The binder covered a surface of the HicB-like antitoxin domain-containing protein from Lactobacillaceae where two helical stretches, a short strand and nearby loops formed a patch of aromatic and small residues, edged with charges.

Target sequence: MSKDEVFYPAIFHHQEDGAFTVKVPDLKGAVTYGNDMMTAFHSAQDVIGGYLFSEKHYPEPTDVAEIPLVPGDQLVIVPLDLNEYRSREQQTKKVKVTVTIPEGLRDEARERHIVLSHVLTEGLRRELAND

Starting minibinder, 69 residues: SEEEVIQVKKILKFLAAKNGYSEEEARDVIEELGQKKLEELAKQVLGKTFREAADYLEDLFLETMKKLQ

Backbone model:
């Protein structure tokens, strides 16, 4: 039975605007952001999952007592089930969606190098978060 | 910054793995984009969550991969 649960200490640094930057010291270059603590925590999970997605061997987490912190830092132990993460990511694969839009809008989008699939995805996420 | 470019590279490796490409193919995409483009992309993903950054980069990754094939 494969059990692939990991825990990493993450440094959440509070910004003046209420957002957080997050760094995972055991994972090189693992930095992310969130507009609030909940978003930052989930994004930290995504960073861990993404950085370890194809890895067979994981770094050992640093002892929390050994992690230096400065004013504004909060240490949060971030858990993740990597097998569950990998399964979810495979279920969110891209699919083709055929849409029609006014010709003038398409032409303007092309001129401005706007990626239609990106705009559609962001718009859907916003609408699905409402209500 | 250098840390932000590292982040973009890690996201590209993640995208390769998610889409069934090898680590070598991910490195090929990174080399094709080049350092200057990677720095531009790093600026574009500032202030985004990991998910938002990955979504932003995915179309470019797939286009670049197709170009290399």
């Amino acid at each position: 039975m494969s059990k692939d649960e990991v825990f990493y200490p993450a440094i959440f640094h509070h910004q003046e605007d209420g957002a957080f930057t997050v760094k995972v010291p055991d994972l090189k270059g693992a930095v992310t952001y969130g507009n609030d603590m909940m978003t930052a925590f989930h994004s930290a999970q995504d960073v861990i999952g993404g950085y370890l997605f194809s890895e067979k061997h994981y770094p050992e987490p640093t002892d929390v007592a050994e992690i230096p912190l400065v004013p504004g830092d909060q240490l949060v132990i971030v858990p993740l089930d990597l097998n569950e993460y990998r399964s979810r990511e495979q279920q969110t694969k891209k699919v083709k969606v055929t849409v029609t839009i006014p010709e003038g809008l398409r032409d303007e989008a092309r001129e401005r190098h706007i990626v239609l699939s990106h705009v559609l995805t962001e718009g859907l996420r916003r609408e699905l978060a409402n209500d | 910054s250098e840390e932000e470019v590292i982040q973009v590279k890690k996201i590209l490796k993640f995208l390769a793995a998610k889409n069934g490409y090898s680590e070598e193919e991910a490195r090929d995409v990174i080399e094709e984009l080049g350092q200057k483009k990677l720095e531009e992309l790093a600026k574009q993903v500032l202030g985004k969550t990991f998910r938002e950054a990955a979504d932003y980069l995915e179309d470019l990754f797939l286009e670049t991969m197709k170009k290399l094939q």

All structures and shifts in binding were computed, and none was checked by experiment.

From the binder's first helix, Phe14 lay against target Gly50, Phe53 and Glu89, while Lys18 formed a salt bridge with that glutamate. From its fourth helix, Phe50 rested on target Asp46, Val47, Gly50 and Tyr51, Arg51 paired with target Asp46 and Glu89, and Glu58 paired with target Lys94. Every mutation was in the binder, and each mutant was built on and compared with the baseline, the best design up to that point.

With Glu4→Trp, predicted affinity rose. Neither side chain made a lasting contact with the target from this position early in the first helix, and a backbone hydrogen bond from binder Phe50 to target Thr32 disappeared. The contacts therefore did not explain the gain. Trp4 was carried forward in the new baseline.

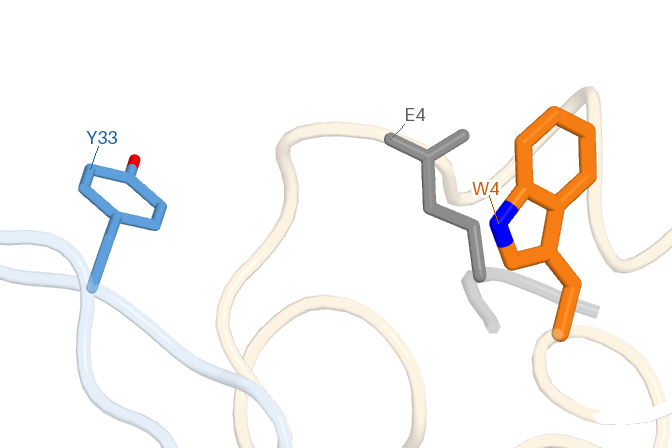
Glu4→Trp with target Tyr33, showing the old side chain in gray, the new one in orange and the target in blue. These views use one predicted model apiece and draw its polar contacts as dashes; only those that persist from model to model count as bonds in the text.

Lys18→Ile + Phe50→His lowered predicted affinity. Isoleucine leaned on target Phe53 but could not replace the salt bridge to target Glu89. Histidine stayed against target Val47 and Gly50 while trading Tyr51 for Asp46. Losing a charge pair and putting a more polar ring on a largely nonpolar patch were both plausible costs, which this mutant could not separate.

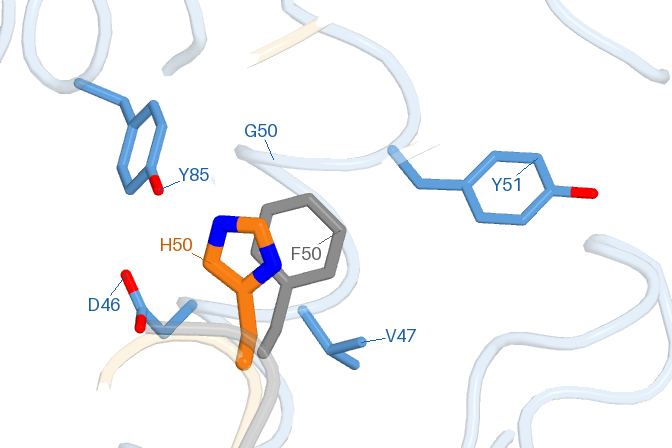
Phe50→His among target Asp46, Val47, Gly50, Tyr51 and Tyr85.

Predicted affinity fell sharply for Ala17→Ser + Lys18→Trp. Serine kept alanine's contact with target Phe53. Tryptophan spread across target Phe53, Glu89, Gln90, Thr92 and Lys93, with a backbone hydrogen bond to the last, but target Glu89 lost its salt bridge to this position and its contact with binder Phe14. The broader coverage apparently did not repay what the two mutations disturbed.

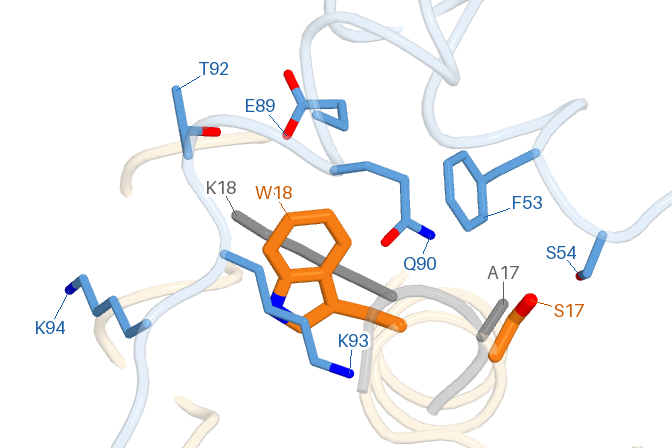
Ala17→Ser + Lys18→Trp near target Phe53, Glu89, Thr92 and Lys93.

Ile6→Glu brought a fall in predicted affinity. In the first helix, isoleucine had rested against Lys28 in a target loop, whereas glutamate only grazed it and formed no salt bridge. Lysine offers a long hydrocarbon stem as well as a charge, and nonpolar contact with that stem probably mattered more here.

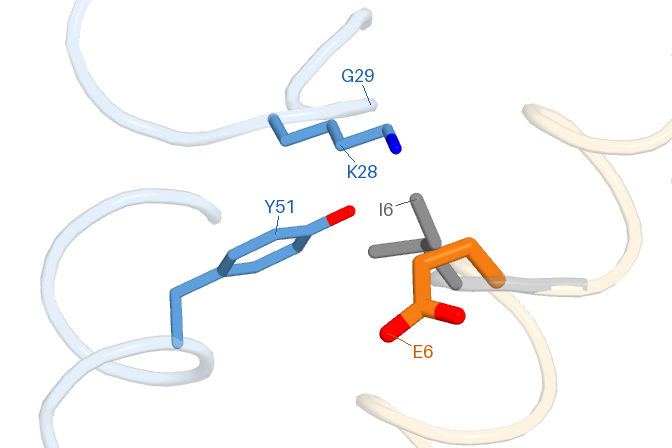
Ile6→Glu beside target Lys28, Gly29 and Tyr51.

For Ala17→Arg + Lys48→Leu, predicted affinity dropped. Arginine still met target Phe53, and leucine, in the loop before the fourth helix, exchanged a faint contact with target Tyr33 for packing against target His113. Binder Glu52 reached target His118, but binder Lys13 lost its salt bridge to target Glu55. That loss may have outweighed the additions, though neither mutation could be blamed alone.

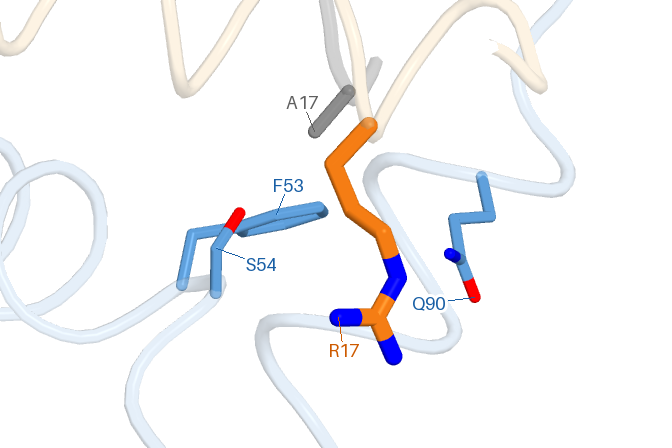
Ala17→Arg with target Phe53, Ser54 and Gln90.

Phe14→Val caused a large fall in predicted affinity. The ring had spanned target Gly50, Phe53 and Glu89, and valine reached only the glycine. Salt bridges from binder Lys13 and Lys18 also vanished, while binder Glu3 and Trp4 gained contacts on the target strand. Glycine leaves room on a helix surface, and a broad ring probably filled it in a way that short, branched valine could not.

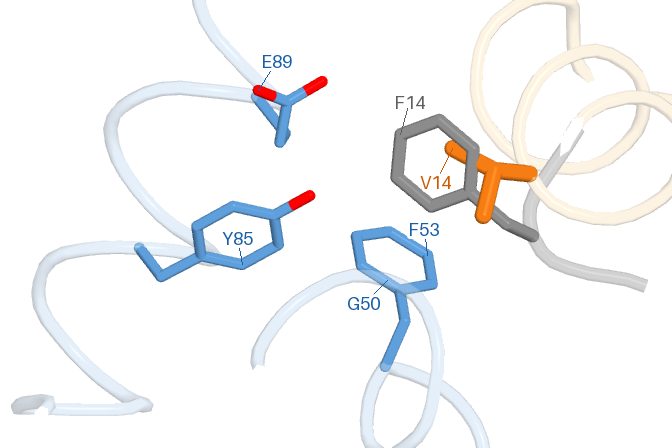
Phe14→Val facing target Gly50, Phe53, Tyr85 and Glu89.

Predicted affinity dropped steeply with Phe50→Val. Phenylalanine had covered target Val47, Gly50 and Tyr51, but the mutant could not be placed reliably on the target, leaving its contacts unknown. Since valine is also nonpolar, the result suggested that this position needed the ring's size and shape.

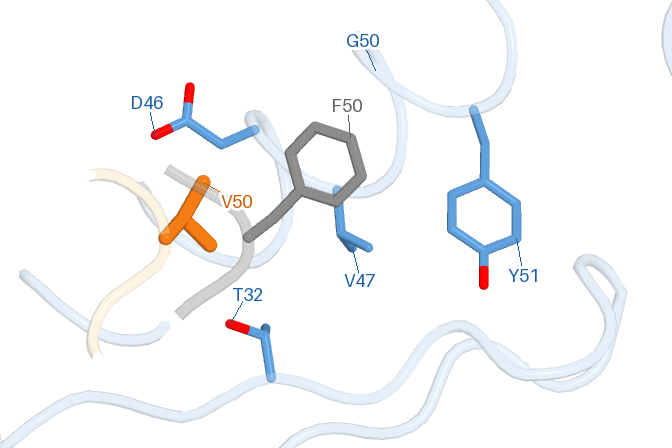
Phe50→Val laid onto the baseline pose, with target Val47, Gly50 and Tyr51.

Arg51→Tyr + Glu58→Trp sent predicted affinity far below the baseline. Tyrosine lay against target Asp46 and hydrogen-bonded to target Tyr85 and Glu89, but a neutral ring could not reproduce arginine's salt bridges to the two acids. Tryptophan merely brushed target Lys94, glutamate's former partner. The fourth helix thus lost charge pairing at both sites, a likely reason for the combined result.

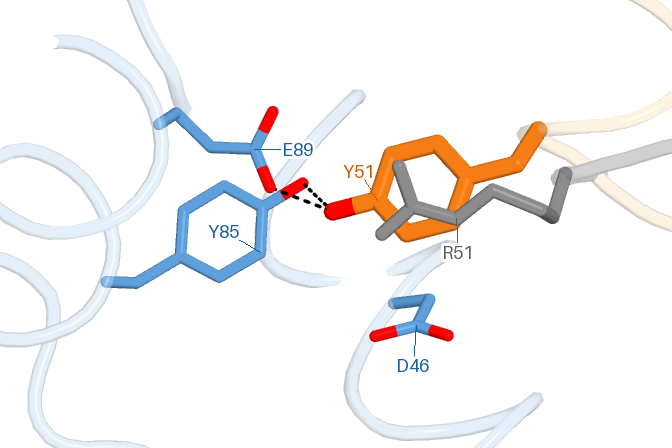
Arg51→Tyr among target Asp46, Tyr85 and Glu89.

With Lys18→Phe + Lys48→Met, predicted affinity fell. Phenylalanine touched target Glu89 and Lys93 without a salt bridge, and binder Phe14 lost contact with that glutamate. Methionine, like the lysine before it, hardly reached target Tyr33. The contacts pointed toward position 18 as the cause, although the paired mutations left this unproven.

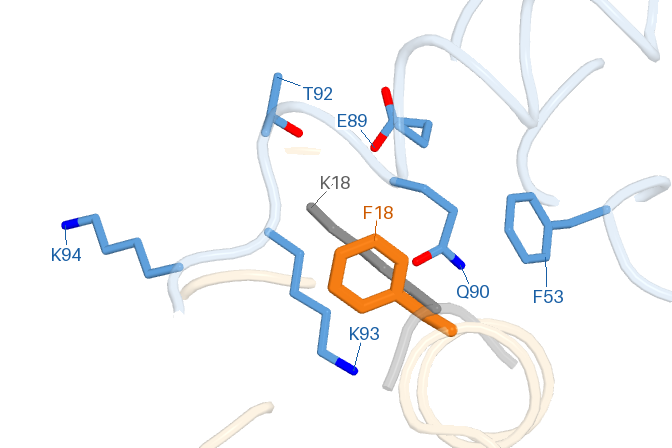
Lys18→Phe near target Phe53, Glu89 and Lys93.

Ala17→Glu + Glu58→Leu greatly reduced predicted affinity. No dependable bound arrangement emerged, so only the old contacts offered clues. A charged group replaced the methyl beside target Phe53, and leucine removed the charge that had paired with target Lys94. Either change might have unsettled the interface.

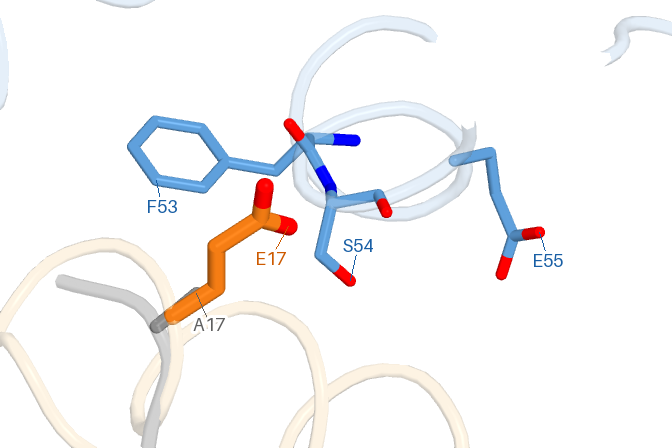
Ala17→Glu laid onto the baseline pose, with target Phe53, Ser54 and Glu55.

Gln7→Leu left predicted affinity about level. From the first helix, glutamine had hydrogen-bonded to the backbone of target Gly29 and Val31 and rested on target Tyr51, whereas leucine only skimmed this area. Binder Phe50 gained backbone hydrogen bonds to target Thr32 and Ser43 while losing target Tyr51. Glutamine's bonds thus seemed dispensable or compensated, and the mutation was not kept.

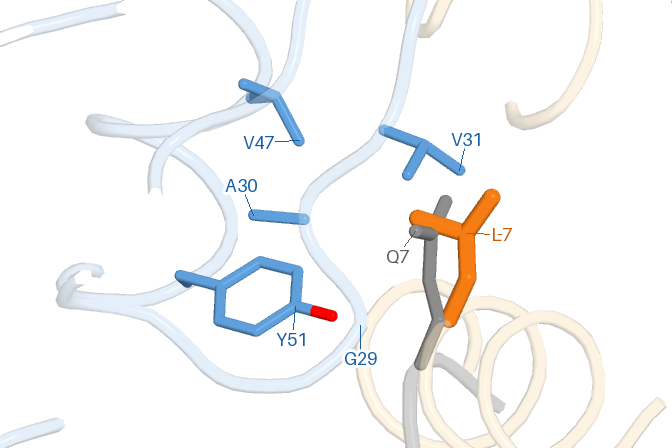
Gln7→Leu beside target Gly29, Val31, Val47 and Tyr51.

A steep fall in predicted affinity followed Thr49→Trp + Glu58→Trp. Threonine, in the loop just before binder Phe50, had sat against target Tyr33, but tryptophan made only glancing contacts there and nearby. At position 58, packing replaced the salt bridge with target Lys94, and binder Lys13 also lost its pairing with target Glu55. Poor fit in the loop and lost charge pairs may both have contributed.

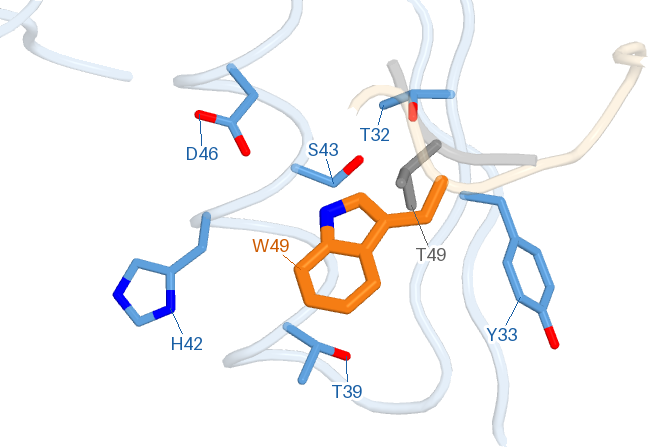
Thr49→Trp, with the old binder laid onto the new pose, near target Thr32, Tyr33, Thr39 and Ser43.

Glu52→Arg cut predicted affinity heavily. This fourth-helix glutamate had only slight contact with target Tyr33, and arginine found no consistent partner. Elsewhere, the salt bridge between binder Lys18 and target Glu89 was lost. Reversing the charge may have shifted how the binder sat, but the local contacts did not account for so large an effect.

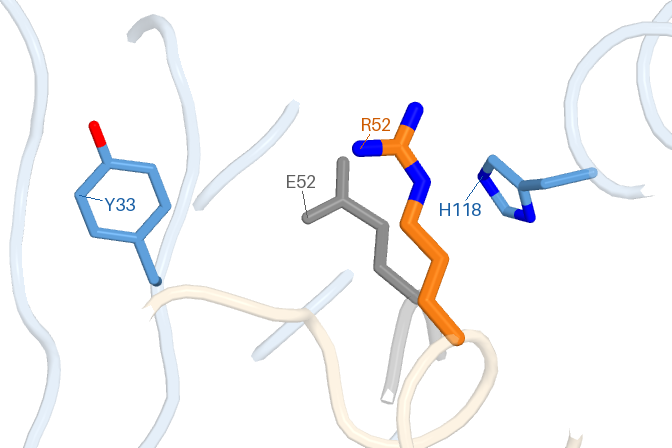
Glu52→Arg with target Tyr33 and His118.

Predicted affinity fell a long way with Thr49→Leu. Threonine had contacted target Tyr33, while the mutant's placement was too uncertain to interpret. A small polar residue just ahead of a helix can stabilize its first turn, so threonine may have helped position binder Phe50 and Arg51. That reading also fitted the mutant carrying tryptophan here.

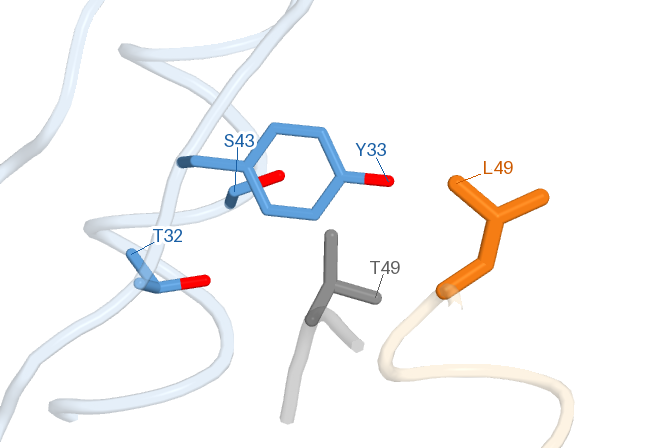
Thr49→Leu laid onto the baseline pose, with target Thr32, Tyr33 and Ser43.

For Glu23→Met + Glu52→Lys, predicted affinity was essentially unchanged. Methionine in the second helix removed a negative charge near target Glu55 and met target Ser54, but binder Lys13 lost its salt bridge. Lysine retained the faint contact with target Tyr33. Gains and losses may have cancelled, which cautioned against blaming charge alone for the arginine result at position 52. Neither mutation was retained.

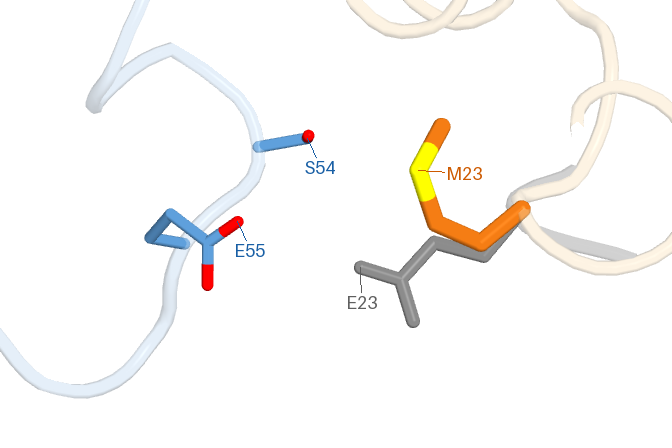
Glu23→Met beside target Ser54 and Glu55.

Gly47→Leu + Phe50→Gln produced a large drop in predicted affinity. The complex could not be modelled with confidence. Glycine, which scarcely reached target Tyr33, may have allowed the binder's loop to turn, and glutamine removed the ring that covered target Val47, Gly50 and Tyr51. Their shares were unresolved, though the outcome agreed with the other replacements of binder Phe50.

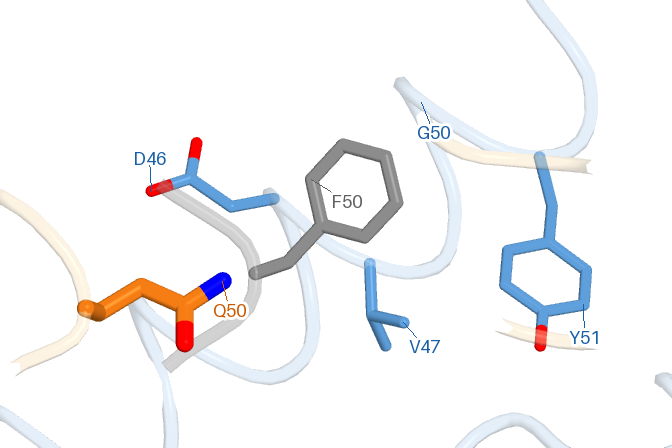
Phe50→Gln laid onto the baseline pose, with target Asp46, Val47, Gly50 and Tyr51.

With Gln7→Phe + Lys43→Arg, predicted affinity rose. Phenylalanine gave up glutamine's hydrogen bonds and lightly touched target Gly29, Val31, Val47 and Tyr51. Position 43, in the third helix, had no persistent target contact before or after, and binder Glu23 no longer sat close to the like charge of target Glu55. Loose nonpolar cover or reduced repulsion may have helped, but the contacts gave no clear explanation or credit to either mutation. Both were kept.

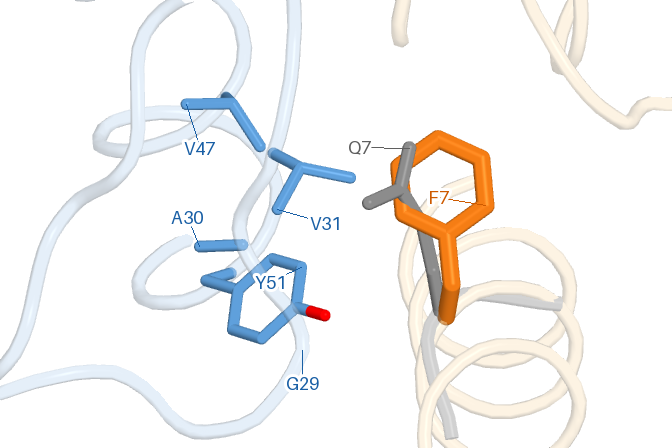
Gln7→Phe beside target Gly29, Val31, Val47 and Tyr51.

The best design overall carried Glu4→Trp + Gln7→Phe + Lys43→Arg, and its predicted affinity stood far above that of the start.

Final sequence: SEEWVIFVKKILKFLAAKNGYSEEEARDVIEELGQKKLEELARQVLGKTFREAADYLEDLFLETMKKLQ

In its confidently modelled interface, binder Trp4 lay against target Val31, binder Lys10 and Lys13 both paired with target Glu55, and binder Glu52 hydrogen-bonded to target Tyr33. The two central phenylalanines still covered the target helix around Gly50.

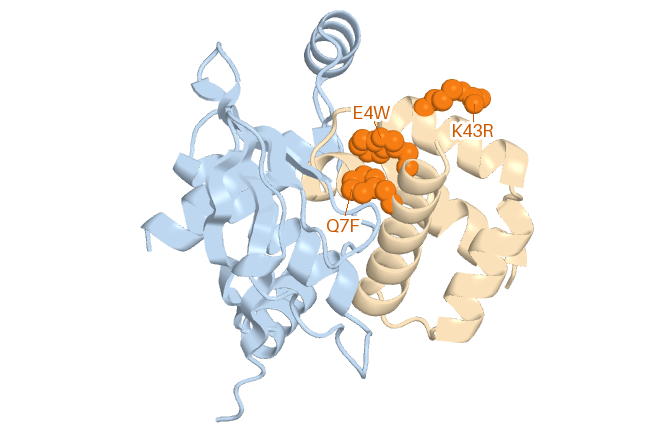
The final complex, with the target in pale blue, the binder in pale orange and the side chains that differ from the start as orange spheres.

Against this target, the predictions favored large aromatic side chains at binder positions 14 and 50, covering target Val47, Gly50, Tyr51 and Phe53, with valine a poor substitute at either. Around that core they favored nonpolar Ile6 against target Lys28 and compact Thr49 beside target Tyr33. They also favored complementary charges, with binder Lys18 and Arg51 facing the target's acidic Asp46 and Glu89 region and binder Glu58 near target Lys94, along with small Ala17, although the evidence for these four positions came only from paired mutations. Binder positions 4 and 7 had room for aromatic rings. The changes to avoid were shrinking the central rings or making them polar, enlarging Thr49, placing arginine at position 52, and trading salt bridges for bulk.